The target is the divalent cation tolerance protein CutA from Euryarchaeota.

Target sequence (its residues carry no prefix): MESDEHNQVVVVFCTVPSGSAHTIAGELLDKHLAACVNIFPVRSMYRWEGSLCDDSEDLLIIKTCAGKSSLLTEVLVSIHPYAVPEVLCLPVQGGFSGYLSWVVGEVYPAHSNS

Starting antibody Fv (heavy chain H:, light chain L:, each numbered sequentially): VH: EVQLVQSGAEVKKPGASVKVSCKASGYTFLHYEIYWVRQAPGQGLEWIGEIIPINGVTNFNEKFKSRATLTVDTSTSTAYLELSSLRSEDTAVYYCARMLVDSYWGQGTLVTVSS VL: DIQMTQSPSSLSASVGDRVTITCKASQNKRFAVAWFQQKPGKAPKGLIRSTSTLESGVPSRFSGSGSGTDFTLTISSLQPEDFATYYCQQRASVPTTFGQGTKVEIK

In silico complex, binder last:
Amino acid sequence: MESDEHNQVVVVFCTVPSGSAHTIAGELLDKHLAACVNIFPVRSMYRWEGSLCDDSEDLLIIKTCAGKSSLLTEVLVSIHPYAVPEVLCLPVQGGFSGYLSWVVGEVYPAHSNS
Amino acid sequence: EVQLVQSGAEVKKPGASVKVSCKASGYTFLHYEIYWVRQAPGQGLEWIGEIIPINGVTNFNEKFKSRATLTVDTSTSTAYLELSSLRSEDTAVYYCARMLVDSYWGQGTLVTVSS
Amino acid sequence: DIQMTQSPSSLSASVGDRVTITCKASQNKRFAVAWFQQKPGKAPKGLIRSTSTLESGVPSRFSGSGSGTDFTLTISSLQPEDFATYYCQQRASVPTTFGQGTKVEIK
């Protein structure tokens, strides 16, 4: 089936400032760009323009399909409060089939019923 | 369409409290933070705080943290700002807003604090 | 706290002019800015998010740019309806902060 690659579940990591996570997650869910978004508090250390930074942020762990990952990235960048946001797409090697099917159904609703 | 409709103007004496409502419609209320911003006459915009409707978590401008309370009623899709111990410098138009994606603002609520 | 400082505080321009408003952050953080328009007696209206992304329905004569500490709102050809006060905002650092505003008056 041609859509196997598009229906492949992927995980996208995206860090956001504290206080923005729920709105960003909500937008992704409302647009069917994600089935589920885990929101996990993190401490981030990195260098930015020569300075060591240490921030409290939220990590979004976004479950979606490969066919949506480009649009998801465009949407995330277009609403993100950071100039250079972290958006990393990771393939899913496998998982519980019931969950994987549920993700596909949430990301591609209704079109299969018409 | 997304709408944020605020309660009407209020006149208060110093030391009183005020509670401003903001009823949301046209979108999934639980999914988007509500910001509160005020504007004193002839002045710029000043952020008061924000609330996440699904869990009630708030962030505040330190200036208001001791006097401001943000709440939501998810059954009516309504956010509330309560500001206590009012002073004359609290006279302002108070706005609720949804931001980050396309932004939407309430019409504003004038709160006048005078003796 | 991140302070956002706009320049100029006010300006006058003619219809058709190119108008440039700047917004400078007090610290170099990795944030983007939003821009808002406010007409007298009205609530603010969003123009731009994430430094350069136009909100829905905003005319293409509005544009945003910048990075680091320096951000710019440009109106390429000023129209009579563009008389307003413009505010920048950062939302990446708590407290979220607005610039003090730039009033654009049309001659």

All structures and outcomes here come from modelling, so every statement about binding is a prediction and not a measurement.

## Mutant 1: L:F31L

With L:F31L in CDR-L1, predicted binding is greatly improved over the starting design. Phenylalanine and leucine both only graze the target's P81, Y82 and A83 loop, though the distant H:E33 gains a hydrogen bond to the T23 backbone. The contacts hardly explain so large an effect. Possibly the smaller side chain suits the neighbors L:R30 and L:A32, which hydrogen-bond backbone to backbone with A83 and P81. This mutant becomes the current lead.

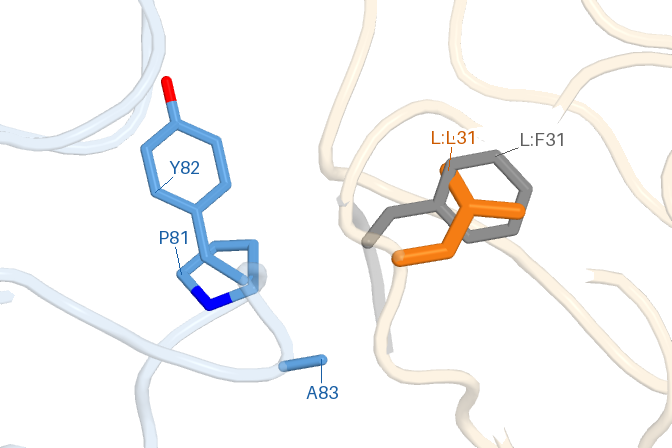
L:F31L beside P81, Y82 and A83, with the old side chain in gray, the new one in orange and target residues in blue. Each close-up shows one of several predicted models, with close polar atoms joined by dashes; a bond that most other predictions lack is treated as absent in the text.

## Mutant 2: H:Y32Q/H:Y35R/H:E50K

Predicted binding is reduced by H:Y32Q/H:Y35R/H:E50K. In CDR-H1, H:Y32 lies against helix residues T23 and E27 and hydrogen-bonds to E27 and D30, whereas glutamine only brushes T23 and E27. H:R35 loses the old tyrosine's faint contact with G19, while H:K50 gains a hydrogen bond to the G19 backbone. Elsewhere, H:E33 loses its bond to the T23 backbone and H:L100 its packing with S20. Losing H:Y32 is a plausible cause, but the added positive charges could also matter. None of the three is kept.

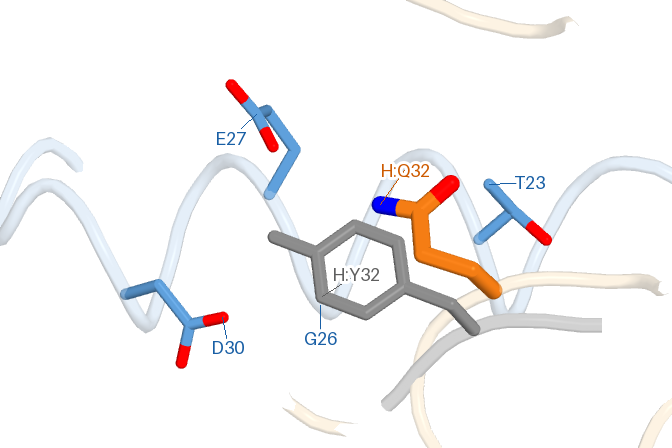
H:Y32Q with target residues T23, G26, E27 and D30.

## Mutant 3: H:I52T/L:V94L

The pair H:I52T/L:V94L improves predicted binding. In CDR-H2, threonine rests against the target's H22 just as isoleucine did, while offering a smaller, more polar surface to the imidazole. In CDR-L3, the longer leucine turns a glancing contact with S18 into real packing. Either could be responsible, and both go into the current lead.

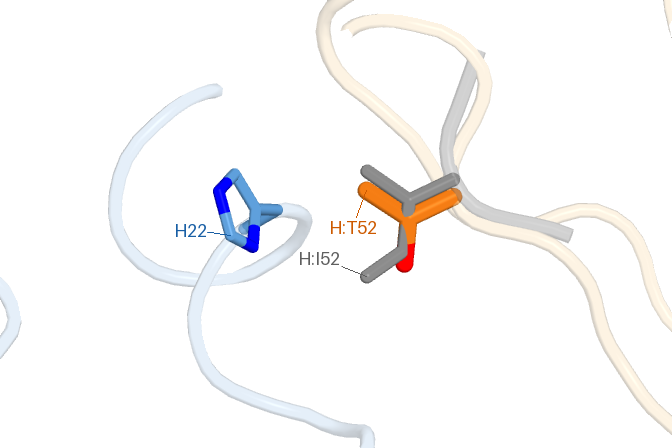
H:I52T next to the target's H22.

## Mutant 4: H:V57N/L:T53V/L:R91A

For H:V57N/L:T53V/L:R91A, predicted binding is improved. H:57 has no lasting target contact in either form. In CDR-L2, replacing threonine's hydroxyl with a methyl lets L:V53 settle against S78. In CDR-L3, L:R91 gives up a hydrogen bond to S20, and alanine just skims P17, S20 and P81.

Meanwhile H:E50 comes to rest on G19, and the L:S50 hydrogen bond shifts from the backbone of V77 to that of S78. Removing a bulky charged residue may let the surfaces fit more closely, although the credit cannot be divided. All three substitutions are carried forward.

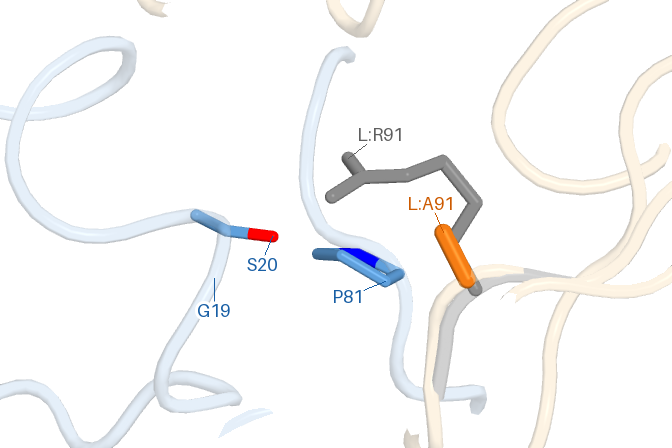
L:R91A with target residues G19, S20 and P81.

## Mutant 5: H:L30T/H:I54A/H:V101S

H:L30T/H:I54A/H:V101S leaves predicted binding essentially unchanged. H:T30 and H:A54 are peripheral, only grazing the target's H22. In CDR-H3, H:V101 sits against E27 and I79, and serine trades the hydrophobic I79 contact for a hydrogen bond to E27. Small gains by H:Y32, H:E33 and L:S50 come with a loss of packing between H:H31 and D30. These shifts may roughly cancel, and the current lead stays.

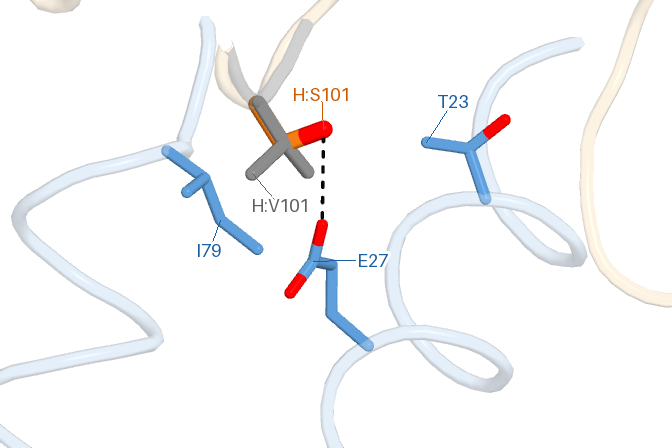
H:V101S with target residues T23, E27 and I79.

## Mutant 6: H:L100I

Predicted binding holds about level with H:L100I. Leucine at this CDR-H3 position lies against S20 and T23. Isoleucine keeps both and also reaches I24 and P81, while H:E33 picks up S20. Touching more residues brings no evident benefit, perhaps because the two isomers bury similar hydrophobic surface. The leucine stays.

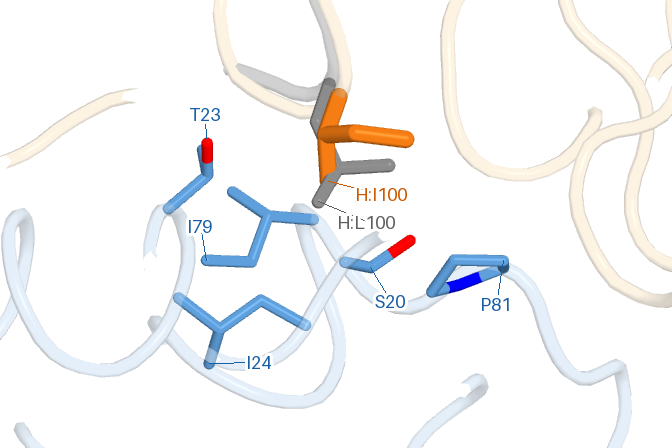
H:L100I among S20, T23, I24, I79 and P81.

## Mutant 7: H:V101S/L:T96I

Combining H:V101S/L:T96I makes no real difference to predicted binding. This time H:S101 only brushes E27 and I79, without the hydrogen bond seen in mutant 5, and H:Y32 adds contact with G26. L:96 in CDR-L3 stays off the target as either residue. The packing of H:V101 therefore looks dispensable, but neither substitution is adopted.

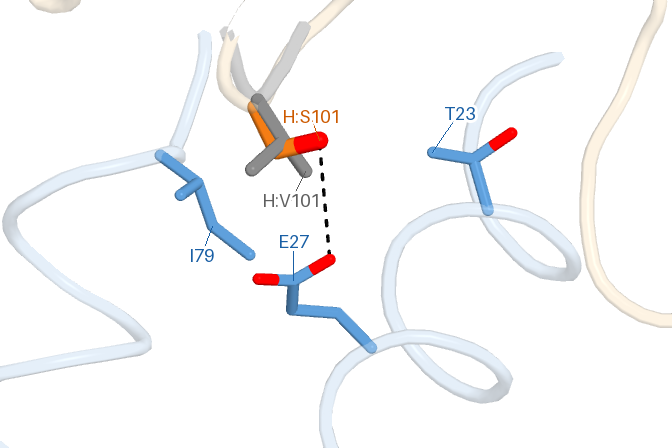
H:V101S beside T23, E27 and I79.

## Mutant 8: H:Y32I/H:E50I

With H:Y32I/H:E50I, predicted binding is sharply reduced. H:I32 keeps the T23 contact but has neither the reach nor the hydroxyl to engage E27 and D30. H:I50 covers G19 much as glutamate did. H:H31 and H:E33 make new helix contacts, while packing is lost between H:H31 and D30 and between L:A92 and P81.

As in mutant 2, the tyrosine's lost hydrogen bonds are the likeliest explanation. Both mutants also replace H:E50, however, so its role remains open. The current lead is retained.

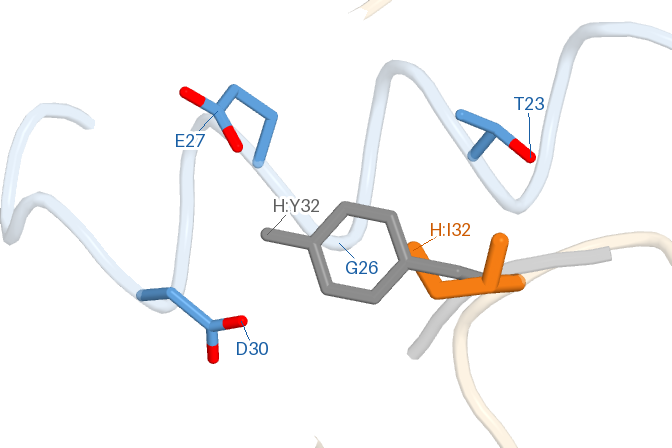
H:Y32I with target residues T23, G26, E27 and D30.

## Mutant 9: H:L30T/H:I54A/H:L100I

The outcome for H:L30T/H:I54A/H:L100I is practically unchanged predicted binding. H:T30 makes no lasting contact, and H:A54 remains at the fringe of the target's H22. H:I100 meets T23, I24 and P81 but leaves S20. H:E33 gains G19 and S20, and H:H31 loses its packing with D30. Together with mutant 5, this suggests that H:30 and H:54 need no large hydrophobic side chain. Nothing is carried forward.

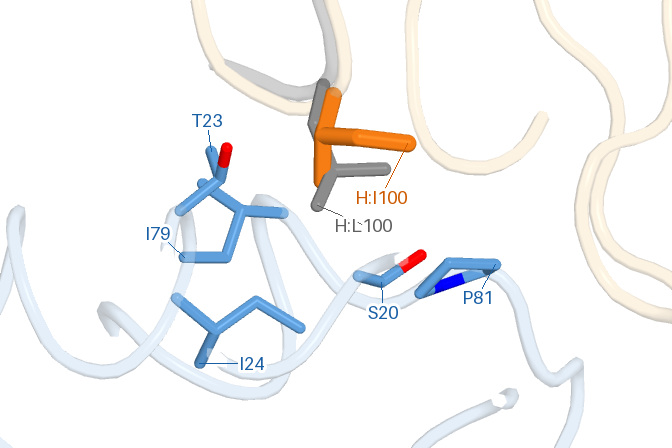
H:L100I with target residues S20, T23, I24, I79 and P81.

## Mutant 10: L:L31F

L:L31F restores the starting residue, and predicted binding is greatly reduced. Again both side chains make only faint contact with P81, Y82 and A83, so the contacts offer no explanation. Still, this position has now been changed alone in both directions, on different backgrounds, with leucine strongly favored each time. An effect on the shape of CDR-L1 is a reasonable guess. Leucine is kept.

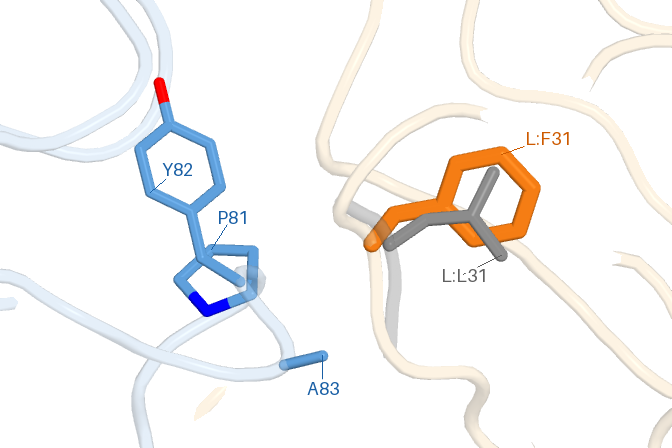
L:L31F beside P81, Y82 and A83.

## Mutant 11: H:S103D

After H:S103D, predicted binding is much the same. Neither serine nor aspartate at this CDR-H3 position has a persistent target contact, so the new negative charge presumably has nothing on CutA close enough to pair with or repel. The current lead stands.

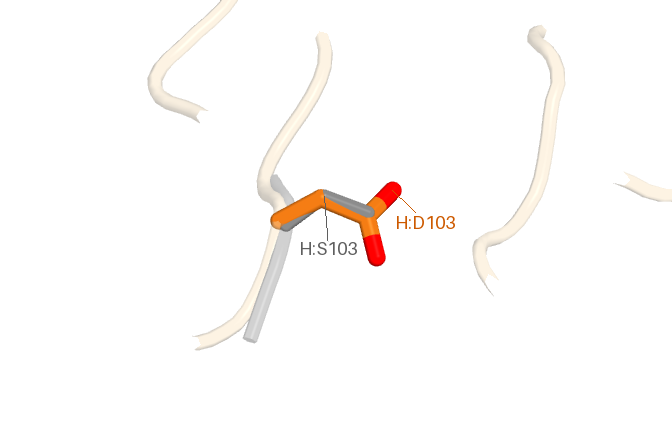
H:S103D, with no target residue near enough to be drawn.

## Mutant 12: H:L100I/H:V101S

Predicted binding is effectively unchanged for H:L100I/H:V101S. H:I100 keeps S20 and exchanges T23 for I24 and P81, while H:S101 has only a light touch on T23, E27 and I79. H:Y32 gains G26, H:E33 gains S20, and the packing of H:H31 with D30 drops away. CDR-H3 seems to tolerate these modest changes even together, and the pair is not kept.

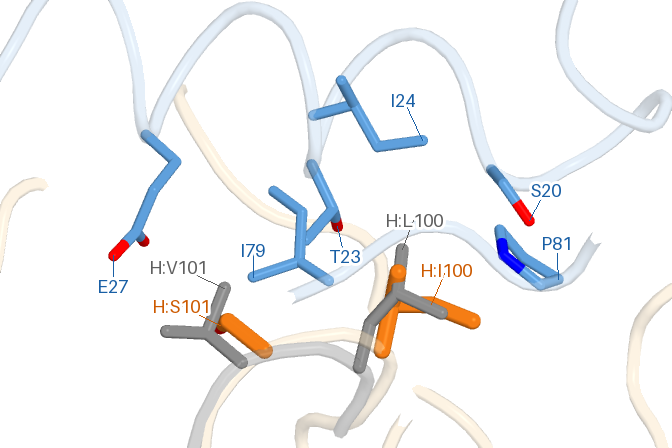
H:L100I/H:V101S with S20, T23, I24, E27, I79 and P81.

## Mutant 13: L:R49M

The framework substitution L:R49M leaves predicted binding about where it was. Arginine hydrogen-bonds to the S78 backbone and lies against I79, and methionine preserves only the I79 contact. L:S50 moves its bond from the S78 backbone to V77, and H:V101 loses I79. The arginine's charge and hydrogen bond thus appear unnecessary when a flexible nonpolar chain takes its place. The current lead keeps L:R49.

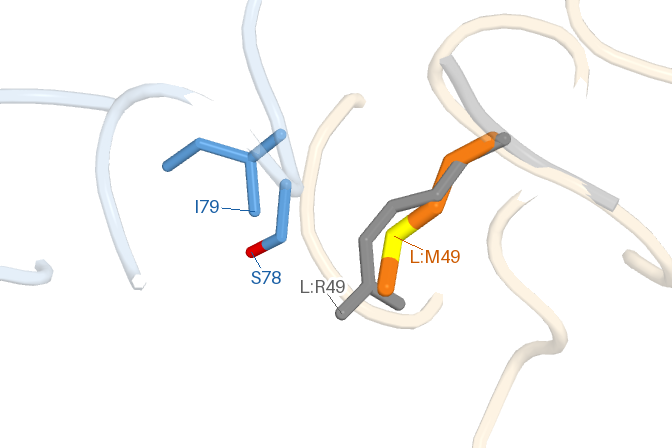
L:R49M next to S78 and I79.

## Mutant 14: H:T28S/H:L100R/L:R49K

H:T28S/H:L100R/L:R49K reduces predicted binding. In CDR-H1, H:S28 forms a hydrogen bond to D30, which threonine only grazed. L:K49 keeps I79 and loses the S78 bond, with the same L:S50 shift that was tolerated in mutant 13. H:R100 contacts S20, T23 and I24, placing a charge against an uncharged stretch of helix. The cost of burying that charge is a plausible cause, though it is not tested alone. The mutant is dropped.

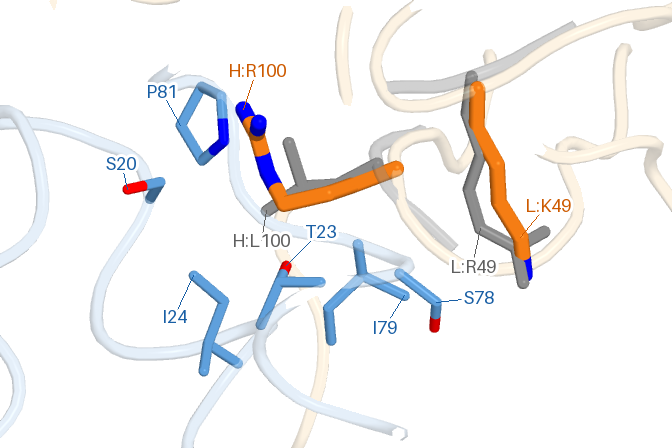
H:L100R and L:R49K with S20, T23, I24, S78, I79 and P81.

## Mutant 15: H:L100M/L:R49Y/L:A91I

A large reduction in predicted binding follows H:L100M/L:R49Y/L:A91I. H:M100 adds I24 to leucine's contacts with S20 and T23. L:Y49 lies against S78 and I79 without arginine's hydrogen bond, and L:I91 presses on P81, which alanine only skimmed. H:H31 loses its packing with D30, though that also happens in neutral mutants.

Crowding around the S78 to P81 segment could be the problem, which would agree with the gain in mutant 4, where L:91 shrank. No single substitution can be blamed, and none is kept.

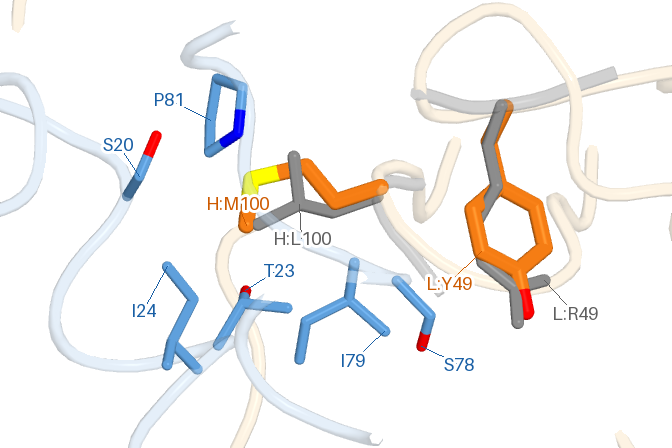
H:L100M and L:R49Y with S20, T23, I24, S78, I79 and P81.

## Mutant 16: H:E33Y

On its own, H:E33Y strongly reduces predicted binding. This CDR-H1 glutamate rests against the target's H22 and hydrogen-bonds to both the side chain and the backbone of T23. Tyrosine spreads over G19, S20, H22 and T23 and bonds to the H22 backbone, but of the T23 hydrogen bonds it keeps only the one made by its own main chain. Broader packing apparently cannot replace the carboxylate's polar fit, and the ring may also be too bulky here. H:E33 stays.

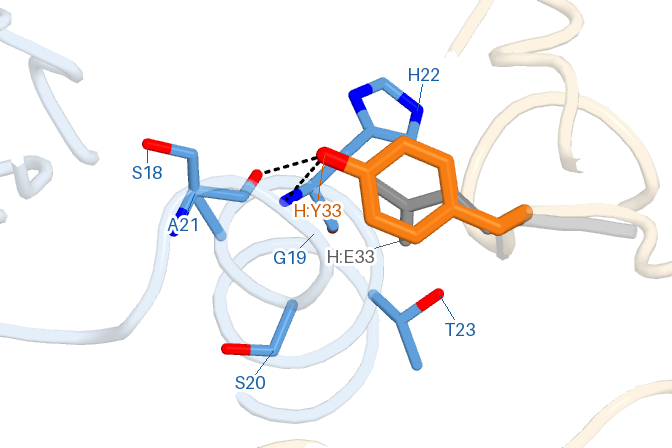
H:E33Y against target residues S18 through T23.

## Mutant 17: H:H31F

Predicted binding shows little change with H:H31F. Histidine at this CDR-H1 position lies over G26 and D30 and hydrogen-bonds to D30. Phenylalanine cannot make that bond, but it covers the same residues and adds L29. The extra hydrophobic contact may offset the loss, suggesting that either ring will do. The current lead keeps histidine.

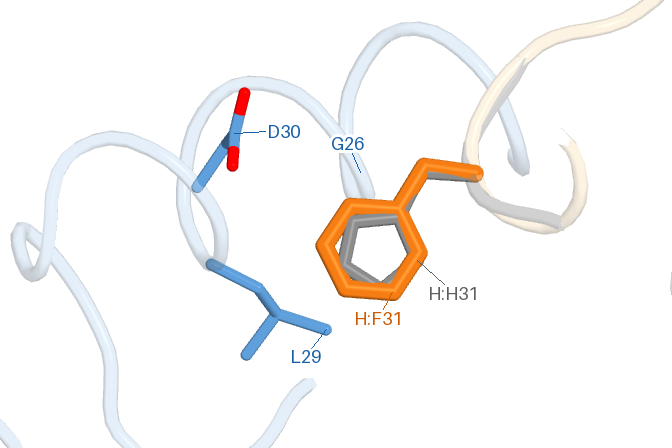
H:H31F with target residues G26, L29 and D30.

## Mutant 18: H:Y32K/L:R30Y/L:V53T

For H:Y32K/L:R30Y/L:V53T, predicted binding is severely reduced. The model cannot place this mutant reliably, so its new contacts are unknown. In the current lead, L:R30 forms salt bridges with strand residues D55 and E57, hydrogen-bonds to Y46 and nestles against Y46, W48 and Y82. A neutral tyrosine cannot reproduce those salt bridges. The mutant also removes H:Y32 from the helix and reverses the valine that meets S78. Disturbing both chains' likely anchors could explain the result, but their shares cannot be separated. It is not kept.

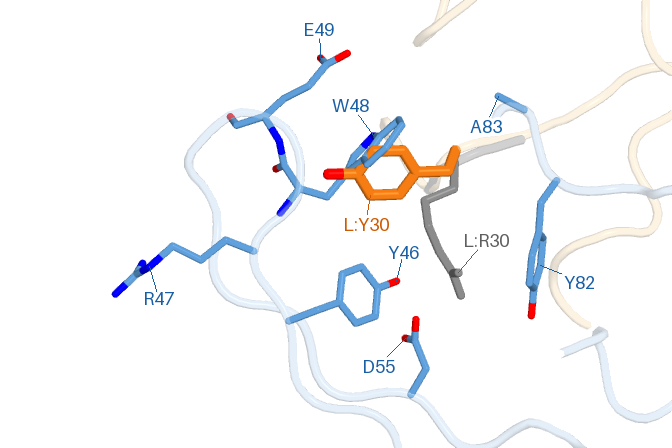
L:R30Y, laid onto the earlier design's pose, with Y46, R47, W48, E49, D55, Y82 and A83.

## What the predictions favor against CutA

The best design overall is mutant 4, which carries H:I52T/H:V57N/L:F31L/L:T53V/L:R91A/L:V94L. Its modelled interface is confident, and its predicted binding is greatly improved over the start.

Final sequence: VH: EVQLVQSGAEVKKPGASVKVSCKASGYTFLHYEIYWVRQAPGQGLEWIGEITPINGNTNFNEKFKSRATLTVDTSTSTAYLELSSLRSEDTAVYYCARMLVDSYWGQGTLVTVSS VL: DIQMTQSPSSLSASVGDRVTITCKASQNKRLAVAWFQQKPGKAPKGLIRSTSVLESGVPSRFSGSGSGTDFTLTISSLQPEDFATYYCQQAASLPTTFGQGTKVEIK

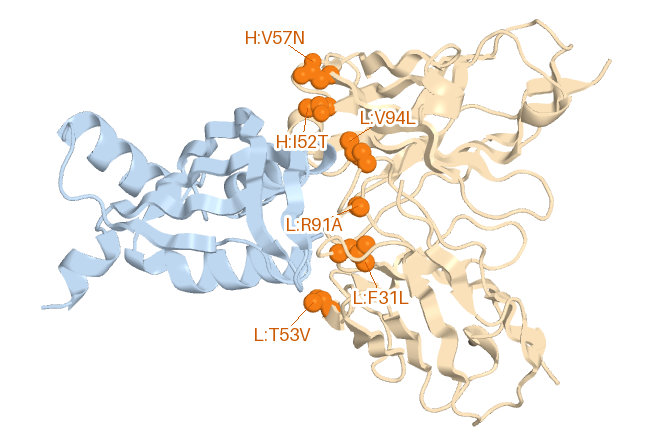
The whole final complex, with the target in pale blue, the binder in pale orange and side chains that differ from the start as orange spheres.

On the G19 to D30 helix, the predictions favor well-placed polar groups. Glutamate at H:33 bonds to T23, and tyrosine at H:32 reaches E27 and D30, though the latter is only ever replaced alongside other residues. H:31 accepts histidine or phenylalanine, and H:100 leucine or isoleucine.

On the light chain, the models support keeping arginine at L:30 for the acidic and aromatic patch of D55, E57, Y46, W48 and Y82, helped by L:K29 at D55 and L:N28 at W48 and E49. The clearest single preference is leucine over phenylalanine at L:31, despite its slight contact. The V77 to A83 segment is held by backbone hydrogen bonds from L:R30, L:A32, L:R49 and L:S50, and by packing from L:V53 and L:A92. Small residues at L:91 and H:52, valine at L:53 and leucine at L:94 are favored as parts of combinations. H:30, H:54, H:101, H:103 and L:96 tolerate the substitutions tried, and L:49 accepts methionine.

The predictions argue against large aromatics at H:33 and L:31. More tentatively, they disfavor losing H:Y32, H:E50 or L:R30, putting a charge at H:100, and adding bulky side chains near S78 to P81. Extra contacts alone are a poor guide here, since several mutants that touch more of the target are predicted to bind no better, or worse.